# Reading a minibinder's interface with a rhodanese-related sulfurtransferase

The target is a rhodanese-related sulfurtransferase: MTDRTPSAAAAQPAVDLSLEDAGALAPLVTPQDAATRIADGAFHIDVRSETGRATAGTIPGATAVDRNELDALFDQASAQKLPAAKGLDTPIVVSCGSVRGSGPVAAVLRDKGYTDVVHVEGGFDGWKQAGLPTDPPGGSINQKAGQPS

The starting binder is: SLMDIIRKFAKILIKLFPEIKDVDKLLELLMDFFEFINVDDDEYAEKIINLFTDELIKKFKIDPKKRKEILKLFKELYEEAKREVRRMRRRQ

This is the structural model for those sequences.
């Protein structure tokens, strides 16, 4: 049994929280505000599960991030740190199927010292209803963390 | 497809439980279920299956005596999702 880091434990979906409480785990923005941040250069990550992306589709331009790999992908000293997470002042937008999924990840990233991390109100369905770009299930995600090749 | 599986189970649930009157709310719950299961971790999935069984009952005010029937449906939904994900992986 592999010891679970505090970050991985804290990043698990908040399945026991209401949507209101899960949304409050980190700064919450509308899909429109998220799109503006992304257009201005924010690093957009998609922390949905494999089944979630395969069911609902993908977000073009977002990087797939495994919530269990946040130390490796975001710690500044990590050899595996994502290039787009350039420094602690990097603006980050976290998307999931639900704020129950994105809230814990956003909170972990803020605890690591990232100063501008937000997540998106209404989850993936809210993103689609706002008219923002999606690809059908099986579409490409630009960079898949934890999947070399 | 996984969405076809969700639609199939939504139809089954609506047919079996007349308390379910908001199809969009049901579909949202089933999509959340797929977001949170891990098809490689049956033990964790069992936790999620139980939580979503209880969430369905609470959200639609279903008679708690029907819990075992609903739990069985969520277990089958998980197994269908697992088969479909594994099928999709073999095509890659």
């Amino acid at each position: 049994m592999t010891d679970r880091t505090p970050s991985a434990a804290a990043a698990q979906p908040a399945v026991d929280l209401s949507l209101e409480d899960a949304g409050a785990l980190a700064p919450l923005v509308t899909p429109q505000d998220a799109a503006t941040r992304i257009a201005d250069g924010a690093f957009h990550i998609d922390v949905r599960s494999e089944t979630g992306r395969a069911t609902a589709g993908t977000i073009p331009g977002a990087t797939a991030v495994d919530r269990n790999e946040l130390d490796a992908l975001f710690d500044q000293a990590s050899a595996q740190k994502l290039p787009a997470a350039k420094g602690l002042d990097t603006p980050i937008v976290v998307s999931c199927g639900s704020v129950r999924g994105s809230g814990p990840v956003a909170a972990v990233l803020r605890d690591k010292g990232y100063t501008d991390v937000v997540h998106v109100e209404g989850g993936f369905d809210g993103w689609k209803q706002a008219g923002l770009p999606t690809d059908p299930p099986g579409g490409s995600i630009n960079q898949k963390a934890g999947q070399p090749s | 497809s996984l969405m076809d599986i969700i639609r199939k189970f939504a139809k089954i649930l609506i047919k079996l439980f007349p308390e379910i009157k908001d199809v969009d709310k049901l579909l949202e719950l089933l999509m959340d279920f797929f977001e949170f299961i891990n098809v490689d971790d049956d033990e964790y999935a069992e936790k999620i299956i139980n939580l979503f069984t209880d969430e369905l009952i609470k959200k639609f005010k279903i008679d708690p005596k029907k819990r075992k029937e609903i739990l069985k449906l969520f277990k089958e939904l998980y197994e269908e999702a697992k088969r479909e994900v594994r099928r999709m992986r073999r095509r890659q």

All structures and outcomes here come from a structural model, so they are plausible predictions that no measurement has confirmed.

## The outer helices and the target's E50 to T55 patch

Each step edits the template, the best design so far, which at first is the starting binder. What does I6->Y do, given that I6, in the binder's first helix, only grazes target T55?

Predicted affinity is about unchanged, and the template stays. Y6 finds no steady partner, though binder M3 and M31 now rest against target T55. Position 6 seems peripheral.

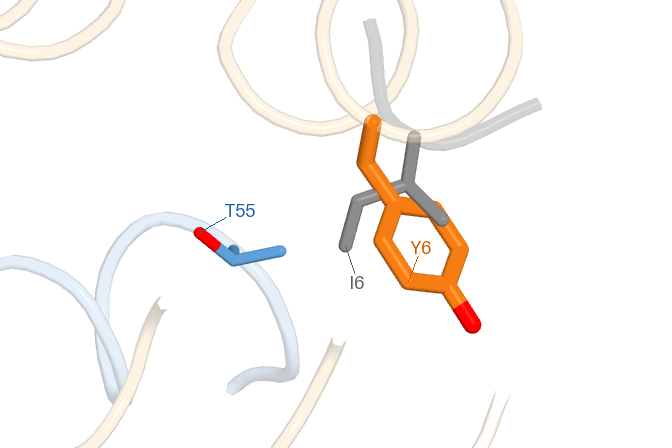
I6->Y near target T55, with the old side chain in gray, the new one in orange and target residues in blue. Dashes in these pictures mark polar contacts in a single prediction; only those that persist from model to model count as bonds in the text.

What about M3->Q together with V85->R? M3 brushes target T55, while V85, in the fourth helix, lightly touches target E50 and T51.

The pair is predicted to bind far worse. The model cannot place this binder with confidence, so there are no new contacts to read, and this step alone cannot divide the blame.

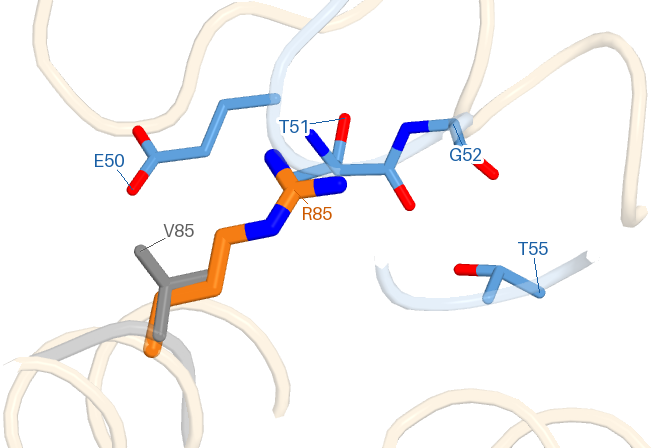
V85->R, laid onto the template's pose, with target E50, T51, G52 and T55.

L2 lies against target A54 and T55, and R89, in the fourth helix, forms a salt bridge with target E50. What follows from L2->S with R89->P?

Predicted affinity decreases sharply, and no reliable pose remains. Serine offers less nonpolar surface, while proline removes the charge and tends to disrupt a helix. Either could account for the loss.

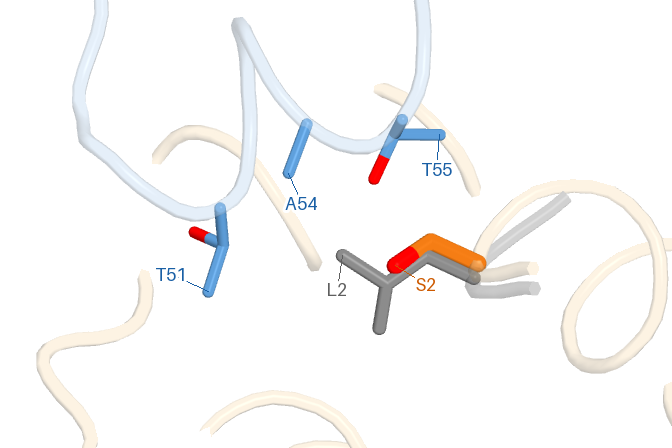
L2->S, overlaid on the template's pose, with target T51, A54 and T55.

How does V85->R fare alone, at the valine's light contact with target E50 and T51?

It is far inferior by the score, with no trustworthy placement, so this edit does great harm even without M3->Q. Arginine might seem a natural partner for the nearby glutamate, but the site probably suits a compact, nonpolar side chain.

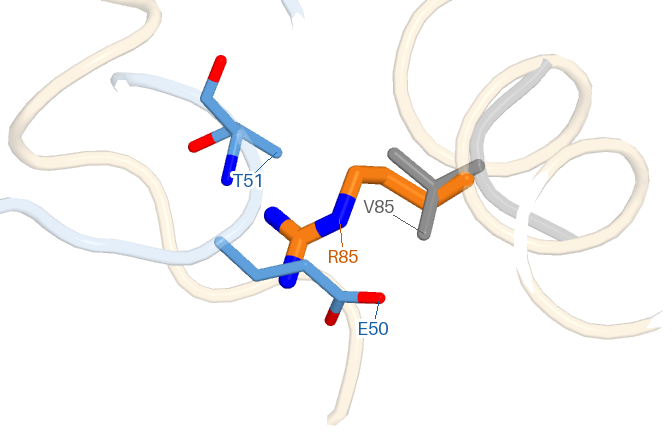
V85->R alone, laid onto the template's pose, beside target E50 and T51.

## The middle helices and their connecting loop

Binder L51, in the third helix, sits against target V15. What does L51->K change?

The score stays about level, and the edit is not kept. K51 still meets target V15, presumably through its hydrocarbon stem, and forms a salt bridge with target D16. Binder M31 and M88 also gain contacts with target T55 and I141, respectively. The new charge pair may only repay the cost of shedding water.

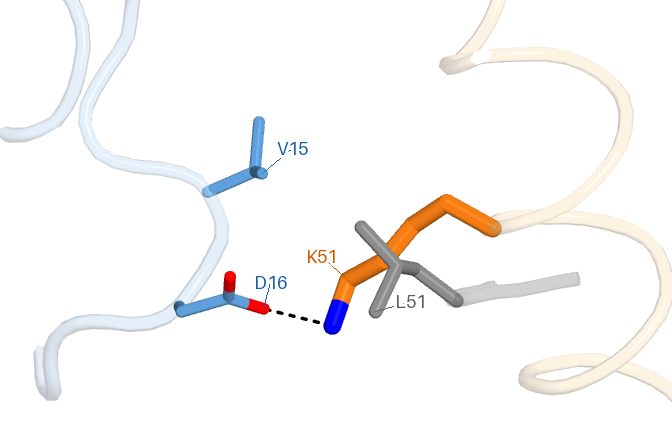
L51->K with target V15 and D16.

V39, in the loop after the second helix, skims target T51, and V85 skims target E50 and T51. What happens with V39->H and V85->S?

This variant is predicted to bind much worse, and its pose is uncertain. A need for compact, nonpolar packing at 85 would fit both serine and arginine, although the histidine may contribute too.

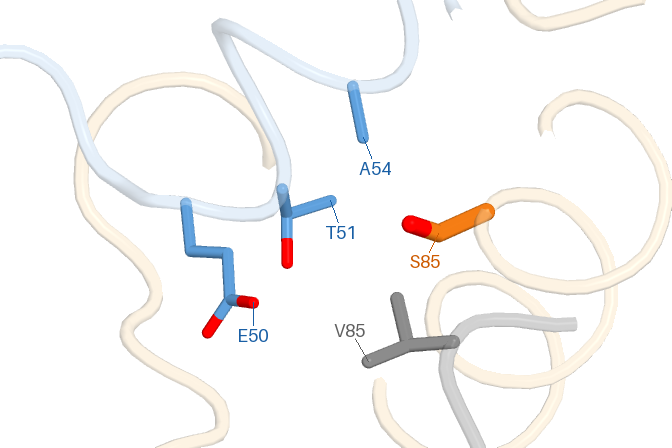
V85->S with target E50, T51 and A54.

And M31->V, in the second helix, where the methionine just reaches target A56?

Predicted affinity hardly moves, so the template stands. V31 has no lasting contact with the target, which suggests that the methionine's touch is worth little.

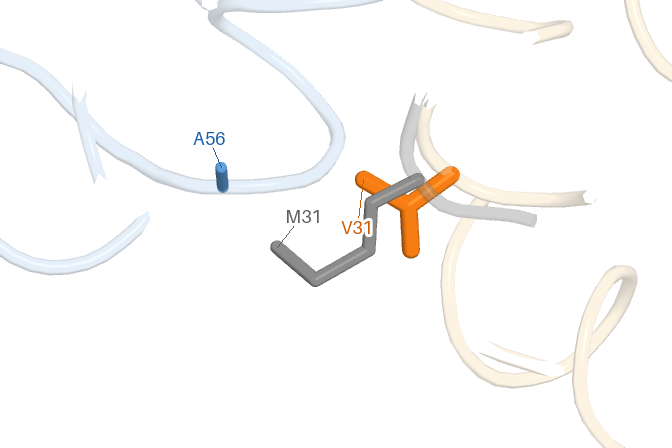
M31->V near target A56.

## The binder's ends, near target A54 and T55

What does L2->H do by itself, where the leucine covers target A54 and T55?

Predicted affinity decreases, and the model has no firm placement for the binder. A polar ring is probably a poorer match than leucine for the methyl groups of these two target residues.

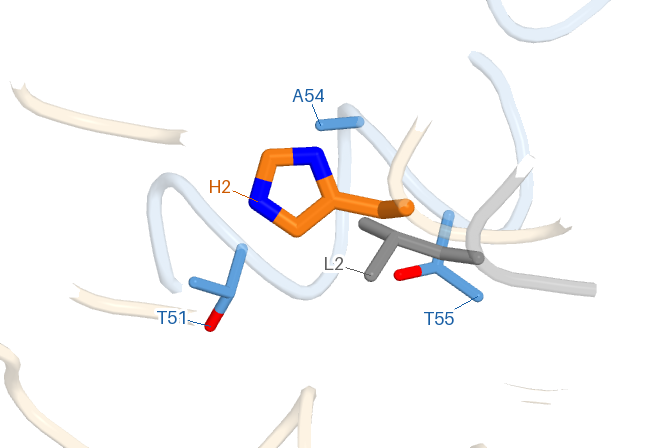
L2->H with target T51, A54 and T55.

How does L2->Y compare, with a larger ring replacing the same leucine against target A54 and T55?

It is also inferior to the template by the score, again without a dependable pose. Taken together, the variants at position 2 suggest that both leucine's shape and its nonpolar character matter.

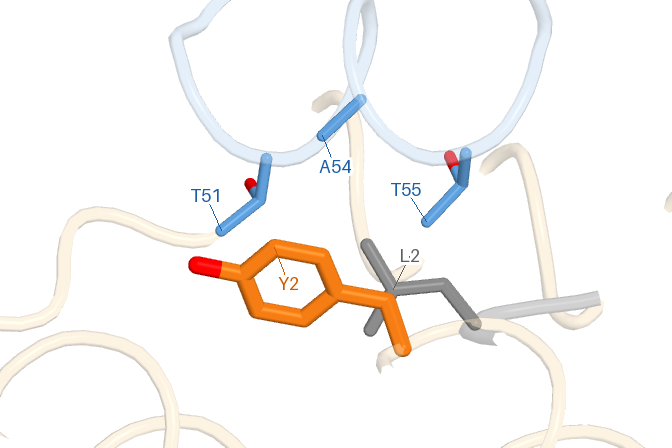
L2->Y with target T51, A54 and T55.

Now take M3->S with R89->N. What comes of editing both the faint contact with target T55 and the salt bridge to target E50?

Predicted affinity decreases steeply, and the binder's position is unresolved. Asparagine is short and neutral, so it cannot form that bridge. Both variants lacking R89 fare badly, which points to the arginine, but each carries a second edit.

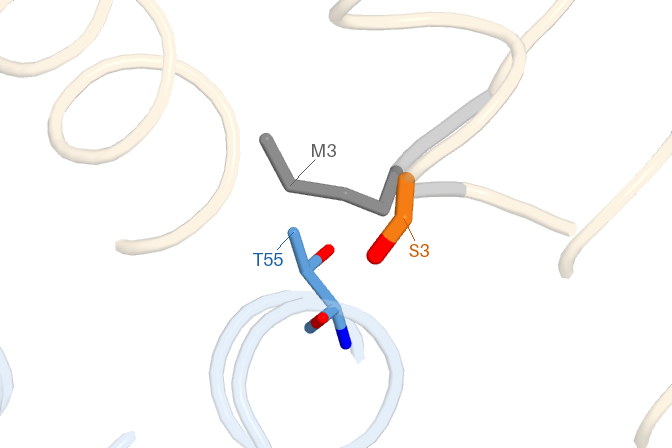
M3->S, superimposed on the template's pose, near target T55.

## The faces toward target V15 and S49

Binder E55, in the third helix, has no steady contact with the target. What should we expect from E55->A?

The variant is predicted to bind far better and becomes the template. A55 itself only grazes target V15, and the larger changes lie in the second helix. Binder F34 and E35 gain backbone-to-backbone hydrogen bonds with target G52 and S49, respectively, while binder F36 trades target V15 for R67. Alanine favors helices, and removing a charged group near the target's valine may let the binder settle more snugly.

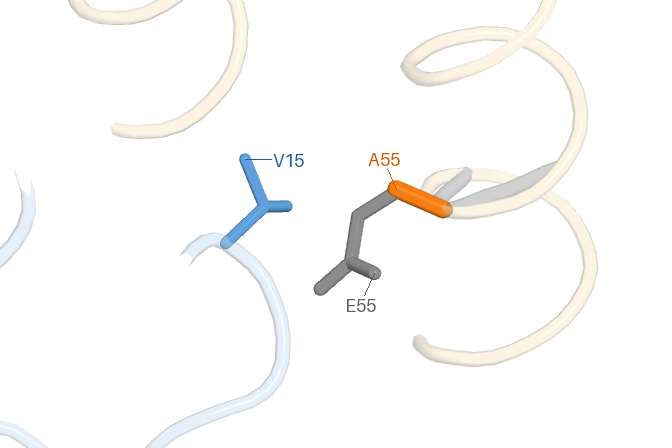
E55->A near target V15, with the previous binder laid onto the new pose.

F34 now lies against target T51 and T55, and its backbone hydrogen-bonds to target S49 and G52. V39 brushes target E50 and T51. What do F34->L and V39->Q do together?

They are far inferior by the score. L34 keeps the backbone bonds and the contact with target T51 but loses target T55. Q39 hydrogen-bonds to target E50 and T51, and binder F36 regains target V15. The added bonds apparently cannot make up for what the ring or the valine supplies.

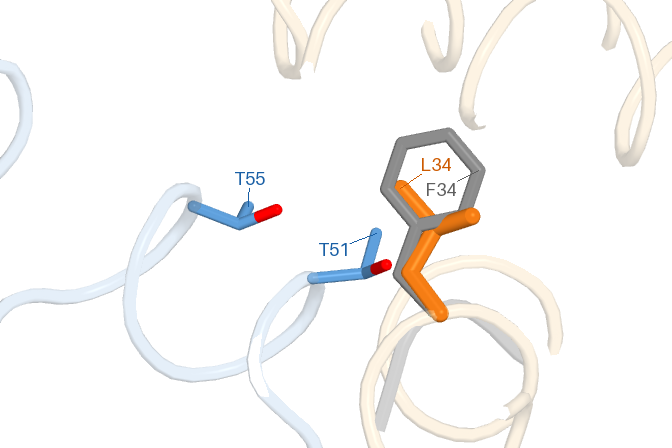
F34->L with target T51 and T55.

Binder F52, in the third helix, leans on target V15. What does an added hydroxyl, F52->Y, bring?

Predicted affinity increases, and the edit joins the template. Y52 keeps the same partner. Elsewhere, binder E35 gains a hydrogen bond to the backbone of target G97, binder F36 meets target C96, and binder Q92 hydrogen-bonds to target N142. The hydroxyl has no evident target partner, so the benefit may be indirect.

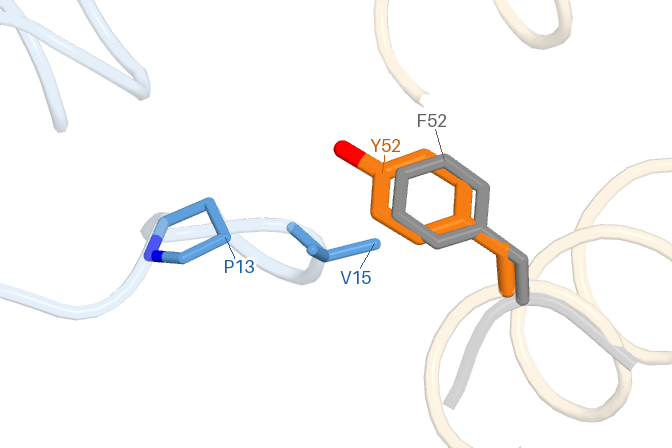
F52->Y with target P13 and V15.

L13, in the first helix, has no stable target contact. E35 touches target R48 and G52 and hydrogen-bonds to target S49 and G97. How do L13->F and E35->D fare?

The pair is superior by the score, and both edits are carried forward. F13 still lacks a target partner, and D35 keeps the glutamate's contacts except the one with target G52. A shorter acid may hold the same bonds with less flexibility, or phenylalanine may firm up the binder's fold. Neither edit can be credited alone.

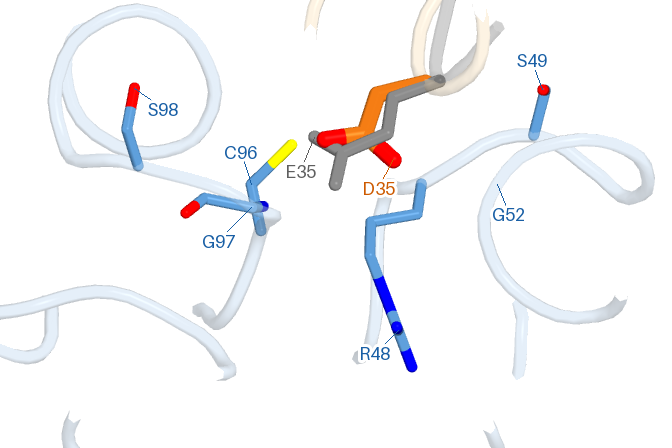
E35->D among target R48, S49, G52, C96, G97 and S98.

## The loop and second helix beside target E50 and T51

The binder's loop residue D40 sits close to target E50, acid beside acid. What does reversing the charge with D40->R do?

The variant is predicted to bind worse, so D40 stays. R40 does form a salt bridge with target E50, and the contacts therefore do not explain the loss. Perhaps aspartate helps to shape the loop.

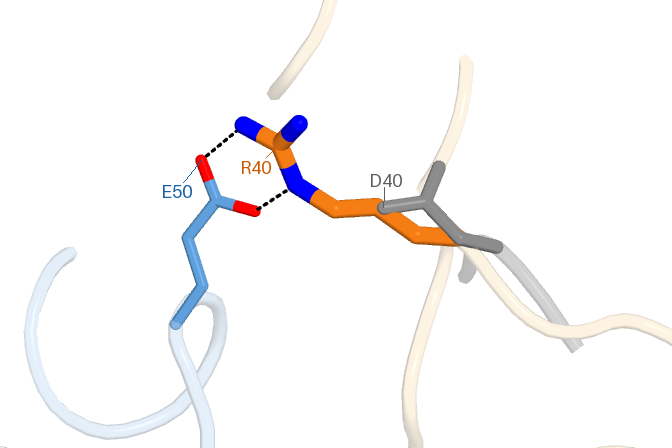
D40->R beside target E50.

What does F34->L do alone, where the ring meets target T51 and T55 and the backbone bonds to target S49 and G52?

Predicted affinity decreases, and the template keeps F34. L34 retains all those partners, so the likely difference is how fully the broad ring covers the two threonines. The loss is smaller than with V39->Q included, though the templates differ.

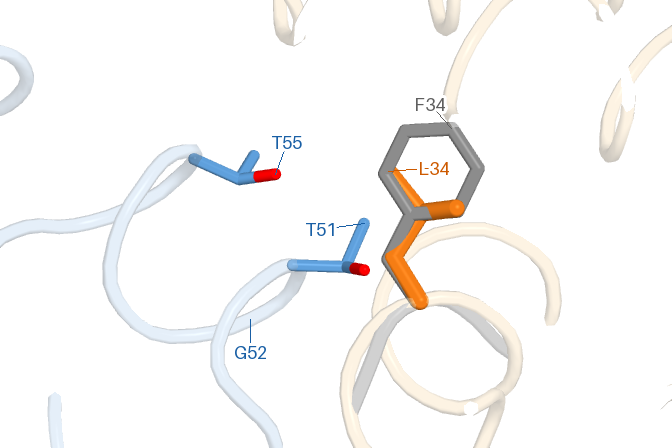
F34->L alone, with target T51, G52 and T55.

## The whole interface

The best design carries L13->F, E35->D, F52->Y and E55->A, and is predicted to bind far better than the start, in a confidently modelled pose. Its sequence is: SLMDIIRKFAKIFIKLFPEIKDVDKLLELLMDFFDFINVDDDEYAEKIINLYTDALIKKFKIDPKKRKEILKLFKELYEEAKREVRRMRRRQ

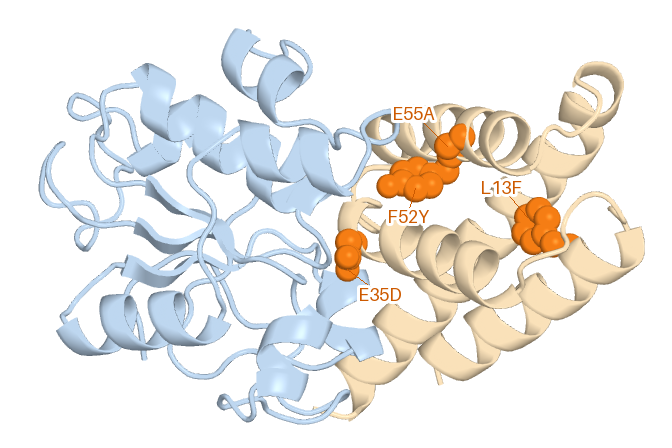
The final complex, with the target in pale blue, the binder in pale orange and side chains that differ from the start as orange spheres.

What does this target want? The predictions favor a binder whose residues 34, 35 and 37 offer their backbone to target S49. Phenylalanine is preferred to leucine at 34, an acid at 35 reaches the backbone of target G97, and the ring of F36 lies among target P13, R67, C96 and G101. Facing target V15, they favor tyrosine at 52 and, above all, a small, neutral alanine in place of glutamate at 55.

Along the target's E50 to T55 helix, they favor leucine at binder position 2, compact valine at 85 and, less certainly, arginine at 89. They disfavor polar rings at 2 and a long, charged side chain at 85. They also give no reason to add salt bridges for their own sake: the one from K51 leaves predicted affinity level, and the one from R40 comes with a decrease.